Q: The target is the uncharacterized 14.6 kDa protein in the sodA1 3' region of Leptolyngbya boryana: MQTLAQMDILVVDDDPDTRDLLRFMLEDEGAIVTVAPNAKEALSLLERELPKLLVSDVAMPEMDGFELIGRVRELPKGETLPAIALTAYAREEDRQAALRSGFNDYLTKPVDPLELIRLVQQYCLAFPPDA

The starting design is an 80-residue minibinder: STVRITIRFEGDDPEQLRQAVEWILIIAEYLGLDVEVRVEGDTVTIEIRGLSPRQAKAIRLVVRILALYLGLEVRVEIEE

Co-folded model of the target and the binder:
């Protein structure tokens, strides 16, 4: 059974291996996954259509994930978009920084597929697709 | 058709080798794949059978990510 069927998810990460792995895991559960290699392309996609969930790396060149989420929260209907941060840092202060910047939750890298799927399900099921 | 992947990690820190094995086992379990693990000195060999080509690609990505994050040398062999 595909637990994420029909869920549009945007994944933002500048590392192509991480982008491909996350897409594989989410699509394996039935999600419709769009990927972006940087924050600028992510914003372009978000300005056209909001997904059900945003998953974004924090440490990205030029525009990082903190700036990205700040911009997203200023978009129409972006203030309530569920967003999960991907972070390489496990320190409590790094986690709190992600939450204060506007992310709803976080995952540490390297990403555990069980943790990814569980957390994504939590946020996608809390905000089911529009009828 | 299915493939077989043999992953060989090498490193001088046993904890990093253990972490790499643990992550591979977590992912293999998620994918429903059987795994054999052999430890020989500073080398850990992991063999996974019955993967689709798509699953094999995913395992290769995990291996590259782990080798980078843990600072391990890795070799990957894929057989059909």
């Amino acid at each position: 059974m595909q637990t994420l069927a029909q869920m549009d998810i945007l994944v933002v990460d500048d590392d192509p291996d991480t982008r491909d792995l996350l897409r594989f895991m989410l699509e394996d559960e039935g999600a419709i996954v769009t990927v972006a290699p940087n924050a600028k392309e992510a914003l372009s996609l978000l300005e056209r259509e909001l997904p059900k969930l945003l998953v974004s790396d924090v440490a990205m060149p030029e525009m990082d994930g903190f700036e990205l989420i700040g911009r997203v929260r200023e978009l129409p209907k972006g203030e309530t978009l569920p967003a999960i941060a991907l972070t390489a840092y496990a320190r409590e202060e790094d986690r709190q920084a992600a939450l204060r910047s506007g992310f709803n939750d976080y995952l540490t890298k390297p990403v555990d597929p069980l943790e990814l799927i569980r957390l994504v399900q939590q946020y996608c099921l809390a905000f089911p697709p529009d009828a | 058709s299915t493939v077989r992947i043999t992953i060989r990690f090498e490193g001088d820190d046993p904890e990093q080798l253990r972490q790499a094995v643990e992550w591979i086992l977590i992912i293999a379990e998620y994918l429903g794949l059987d795994v054999e693990v052999r430890v020989e000195g500073d080398t850990v060999t992991i063999e996974i059978r019955g993967l689709s080509p798509r699953q094999a690609k995913a395992i290769r990505l995990v291996v590259r990510i782990l080798a980078l994050y843990l600072g391990l040398e890795v070799r990957v062999e894929i057989e059909e």

What does the site look like?

A: The target offers nonpolar side chains on its helices (L21, F24, M25, P113, L114) and in a loop (P110, V111), alongside acidic ones such as D15, D17 and D20. The binder meets them with helix 1, carrying W23 and Y30, and helix 2, whose contacts run from R54 to Y69. All structures and binding effects here are computed predictions, not laboratory measurements.

Q: In the first trial, does R54V/L61A improve binding, or is it a liability?

A: It's predicted to be a severe liability. On binder helix 2, R54 lies against target F24 and forms a salt bridge with D28, while L61 touches target D17, D20 and L21. Shortening both may remove too much, but the variant has no reliable pose, and neither change can be blamed alone.

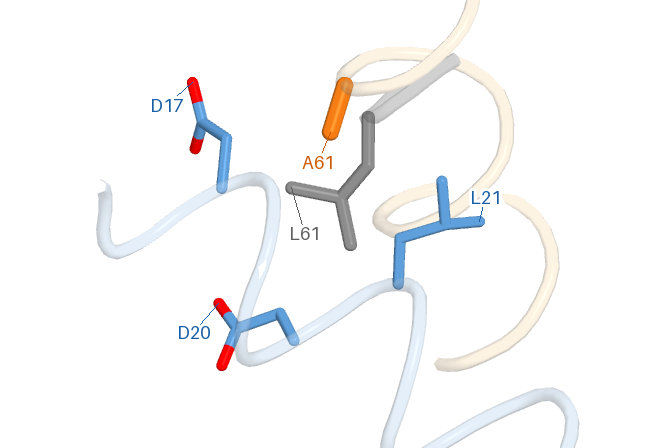
L61A is shown with target D17, D20 and L21, the old side chain gray, the new one orange and target residues blue. These views use one predicted model apiece and draw its polar contacts as dashes; a bond that most other predictions lack is treated as absent in the text.

Q: Give me a call on L61H/V62I: keep, cut, or indifferent?

A: Cut; predicted binding is far worse, so the start remains the running best. Both original residues rest against target L21. A polar histidine or a bulkier isoleucine might fit poorly there, but the modelled placement is too uncertain to tell.

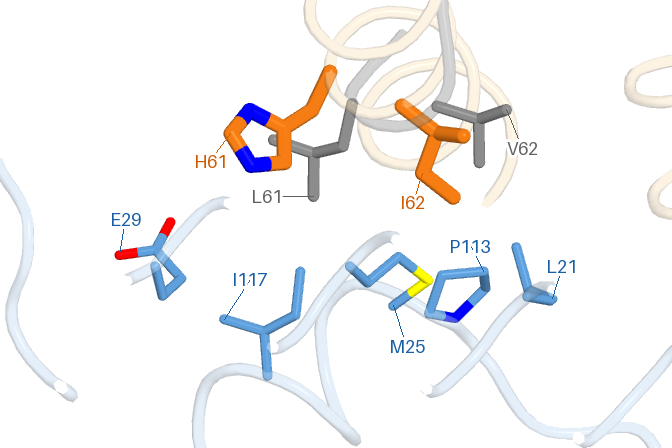
L61H/V62I is shown with target L21, M25, E29, P113 and I117, the old binder laid onto the new pose.

Q: Suppose L61A/L68R goes in. What happens to binding?

A: Predicted binding increases, and this becomes the running best. Binder L68, on helix 2, has no steady partner, whereas R68 forms salt bridges with target D15 and D17. The smaller A61 retains only target D17. Elsewhere, binder Q55 meets target F24, and binder R54 loses its bridge to D28. Matching a positive charge to the acidic patch plausibly helps, though the trial doesn't separate the two changes.

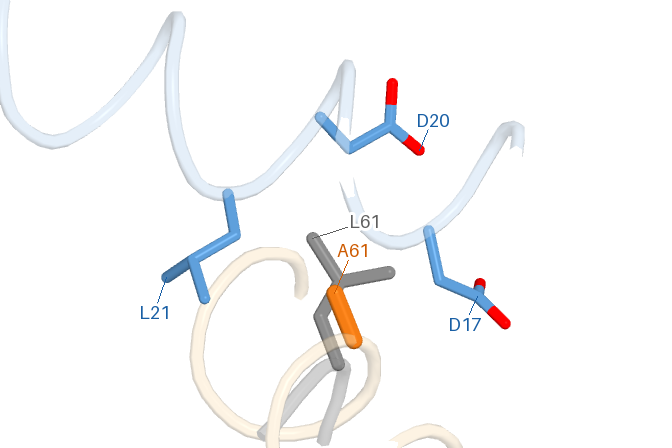
L61A is shown with target D17, D20 and L21.

Q: With I65S, is binding tightened or loosened?

A: Greatly loosened, by the look of the prediction. I65 on binder helix 2 sits against target D17 and T18, and with serine no dependable pose emerges. A small polar side chain probably can't cover the surface that isoleucine does.

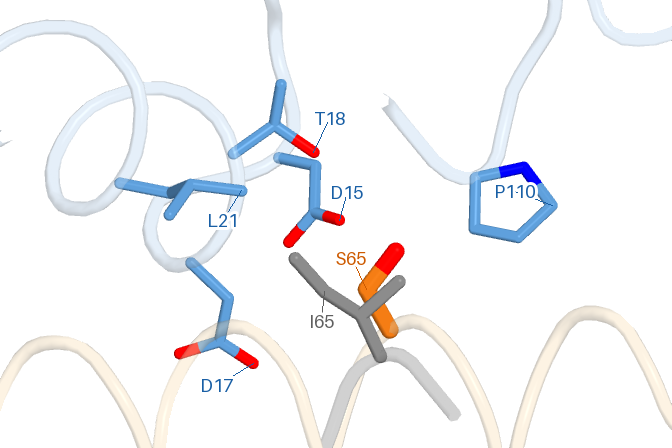
I65S is shown with target D15, D17, T18, L21 and P110.

Q: How does R64K alter the interaction?

A: It is probably diminished in the prediction, so arginine stays. Either residue at this helix 2 position touches target D17 and pairs with its charge. The variant even adds contacts, from binder I26 to target P113 and binder K57 to target D20, so the contacts don't explain the apparent decline.

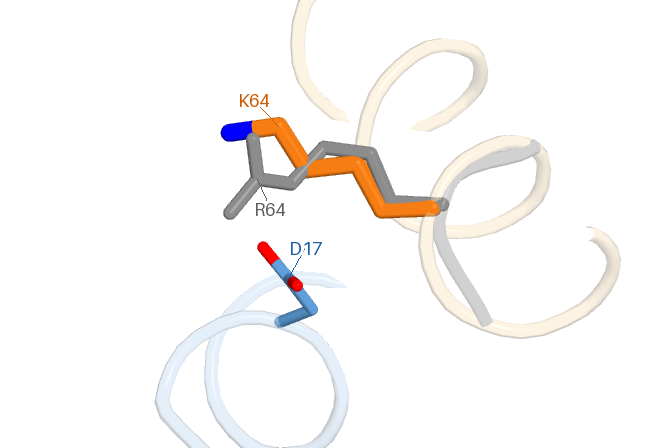
R64K is shown with target D17.

Q: Does I65V improve binding, or is it a liability?

A: It's a large predicted liability. Valine keeps isoleucine's branched, nonpolar character and is just one carbon smaller, yet the binder can no longer be placed with confidence. Together with serine, this suggests that isoleucine's full reach toward target D17 and T18 matters.

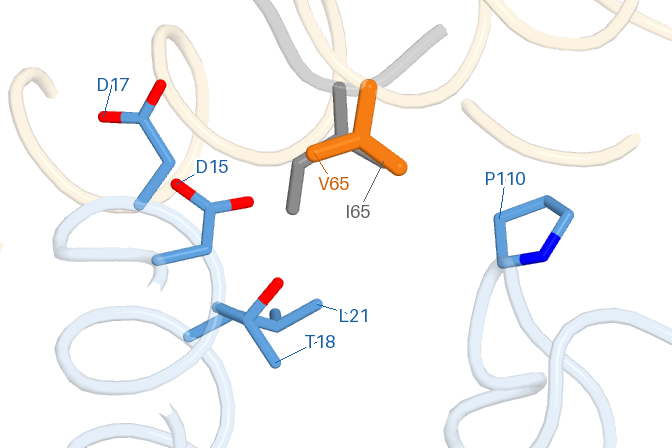
I65V is shown with target D15, D17, T18, L21 and P110.

Q: What's the call on I26Q: keep, cut, or indifferent?

A: Keep; modelled binding improves, and Q26 joins the running best. On binder helix 1, both side chains only graze target D112 and L114, and the gain in contact is elsewhere, between binder A61 and target L21. Glutamine may suit an interface edge beside an acid, but the contacts offer no clear explanation.

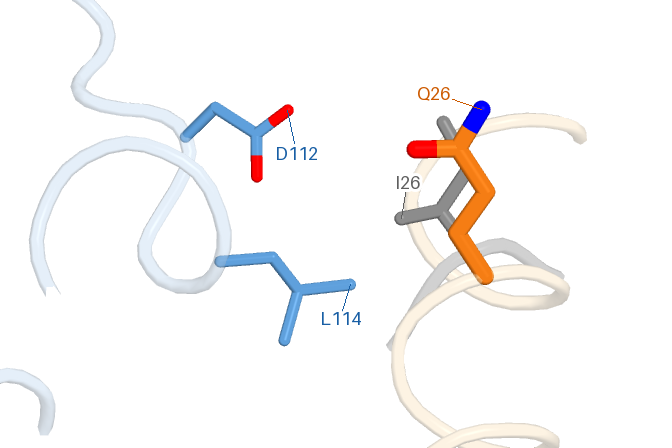
I26Q is shown with target D112 and L114.

Q: If W23I is introduced, what happens to binding?

A: It is expected to decrease. W23 on binder helix 1 spreads across target P110, V111, D112 and P113, while isoleucine just brushes P113. New contacts from binder K57 to target D20 and binder L66 to target P110 apparently can't make up for the broad ring.

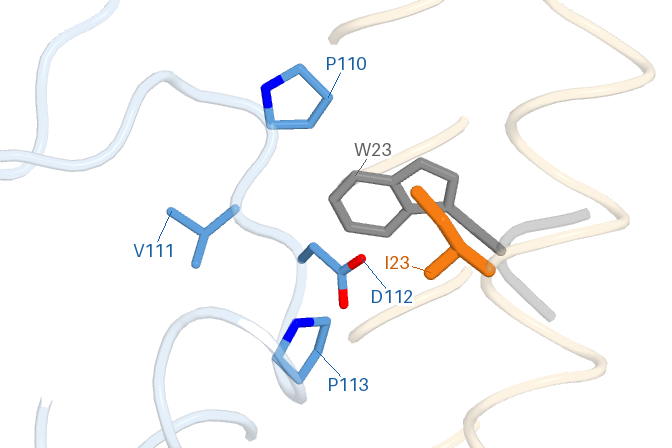
W23I is shown with target P110, V111, D112 and P113.

Q: Does Y69M tighten or loosen binding?

A: Seemingly neither, as modelled, so the running best retains tyrosine. Y69 on helix 2 lies against target K109 and P110; methionine reaches only P110. Binder W23 trades some contacts and hydrogen-bonds to the backbone of target V111, and binder Q26 hydrogen-bonds to target D112, which may offset the loss.

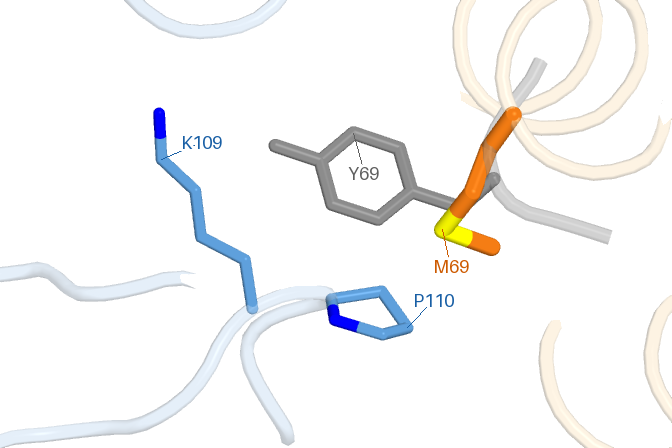
Y69M is shown with target K109 and P110.

Q: State how V62M alters the interaction.

A: It leaves the predicted interaction about the same and isn't carried forward. Like valine, methionine at this helix 2 position leans on target L21. Its extra length finds no new partner, while contacts elsewhere are both gained and lost.

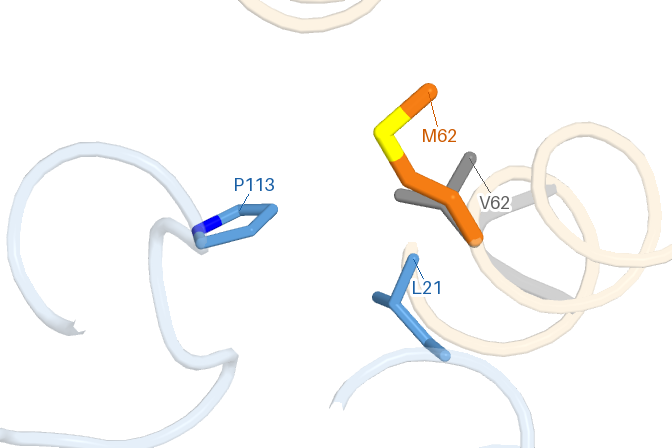
V62M is shown with target L21 and P113.

Q: Is V62W an improvement or a liability?

A: It improves predicted binding and enters the running best. Tryptophan keeps target L21 and extends to P110, V111, D112 and P113, while binder W23 gives up the last three of these. The likely advantage is that one large, rigid ring spans the target's helix and loop, which neither valine nor methionine does.

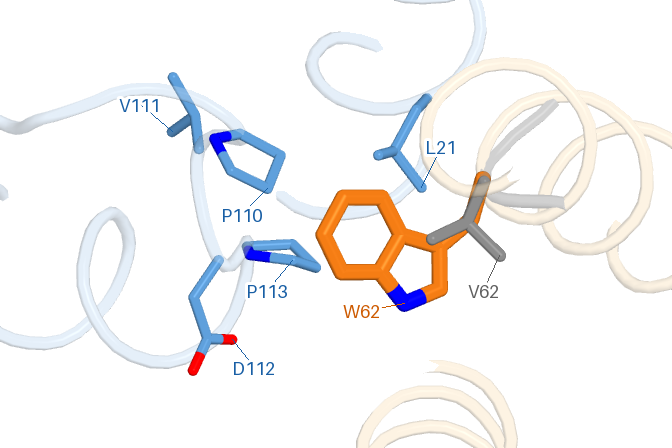
V62W is shown with target L21, P110, V111, D112 and P113.

Q: And Q26M: keep, cut, or indifferent?

A: Indifferent; computed binding is flat, and glutamine stays. Methionine settles against target D112 and L114, which glutamine only skims, but binder W62 loses target P110. Closer packing at this edge seems to bring no net benefit.

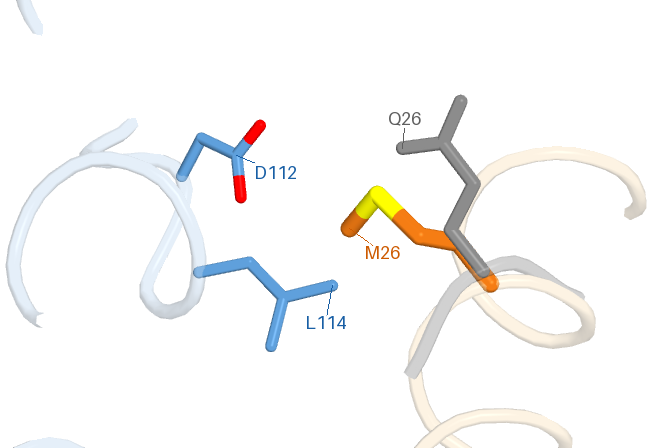
Q26M is shown with target D112 and L114.

Q: Suppose A61K goes in. What happens to binding?

A: Predicted binding decreases sharply. Binder A61 touches target D17 and L21; lysine gives up L21 and forms salt bridges with D17 and D20. Binder Y69 gains hydrogen bonds to the target backbone, but binder Y30, L31 and W62 lose target M25, F24 and P110, respectively. Accommodating lysine may shift the binder, costing more in packing than the charge pairs return.

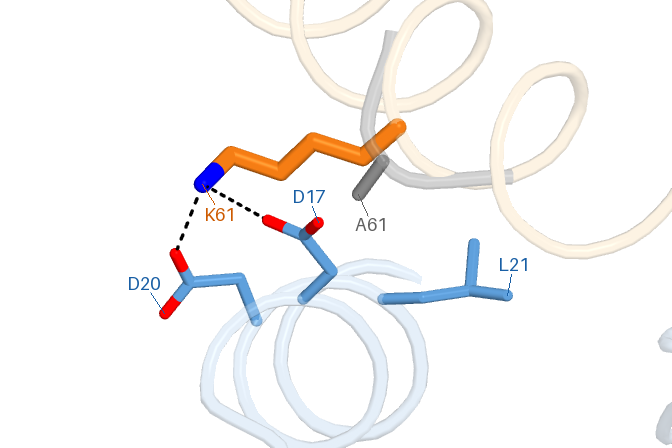
A61K is shown with target D17, D20 and L21.

Q: With W62S/Y69W, is binding tightened or loosened?

A: Much loosened, going by the prediction. Binder S62 holds only target L21, letting go of P110 through P113. Binder W69 adds target A88 to K109 and P110, and binder W23 returns to target V111, D112 and P113. Losing the ring at 62 is a plausible cause, although neither change is tested alone.

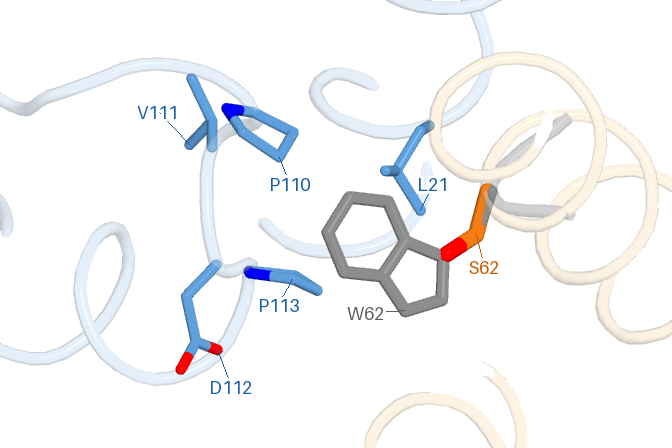
W62S is shown with target L21, P110, V111, D112 and P113.

Q: Which design ranks best overall?

A: The one carrying I26Q/L61A/V62W/L68R, which has a confidently modelled interface and is predicted to bind far better than the start: STVRITIRFEGDDPEQLRQAVEWILQIAEYLGLDVEVRVEGDTVTIEIRGLSPRQAKAIRAWVRILARYLGLEVRVEIEE

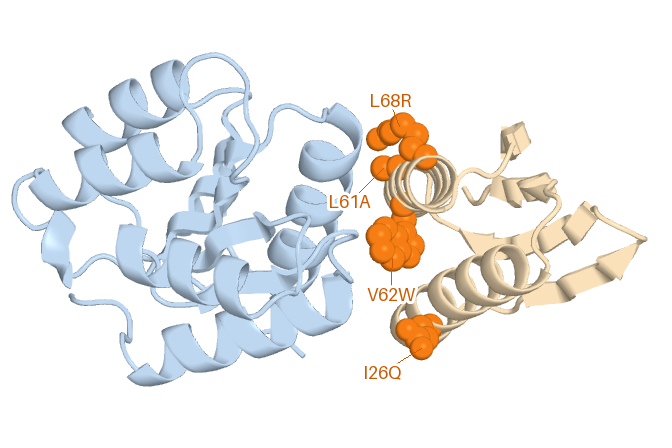
The final complex is shown with the target pale blue, the binder pale orange and side chains that differ from the start as orange spheres.

Q: So what does this target want from a binder?

A: The predictions favor broad nonpolar coverage with well-placed positive charge beside it. On binder helix 2, that means tryptophan at 62 spanning target L21 and P110 through P113, and isoleucine at 65 against target D17, T18 and L21. Arginines at 64 and 68 face the target's D15 and D17 patch, with alanine at 61, though A61 and R68 are supported only as a pair. On helix 1, tryptophan is preferred to isoleucine at 23, at least before W62 is present. Binder Y30, L31 and R54 help cover target F24 and M25.

Binder position 26 accepts glutamine or methionine, and 69 tyrosine or methionine. The predictions argue against shrinking 65, against lysine at 61 and probably at 64, and against the pairs R54V/L61A, L61H/V62I and W62S/Y69W. Extra salt bridges look like a poor trade when they come at the expense of nonpolar packing.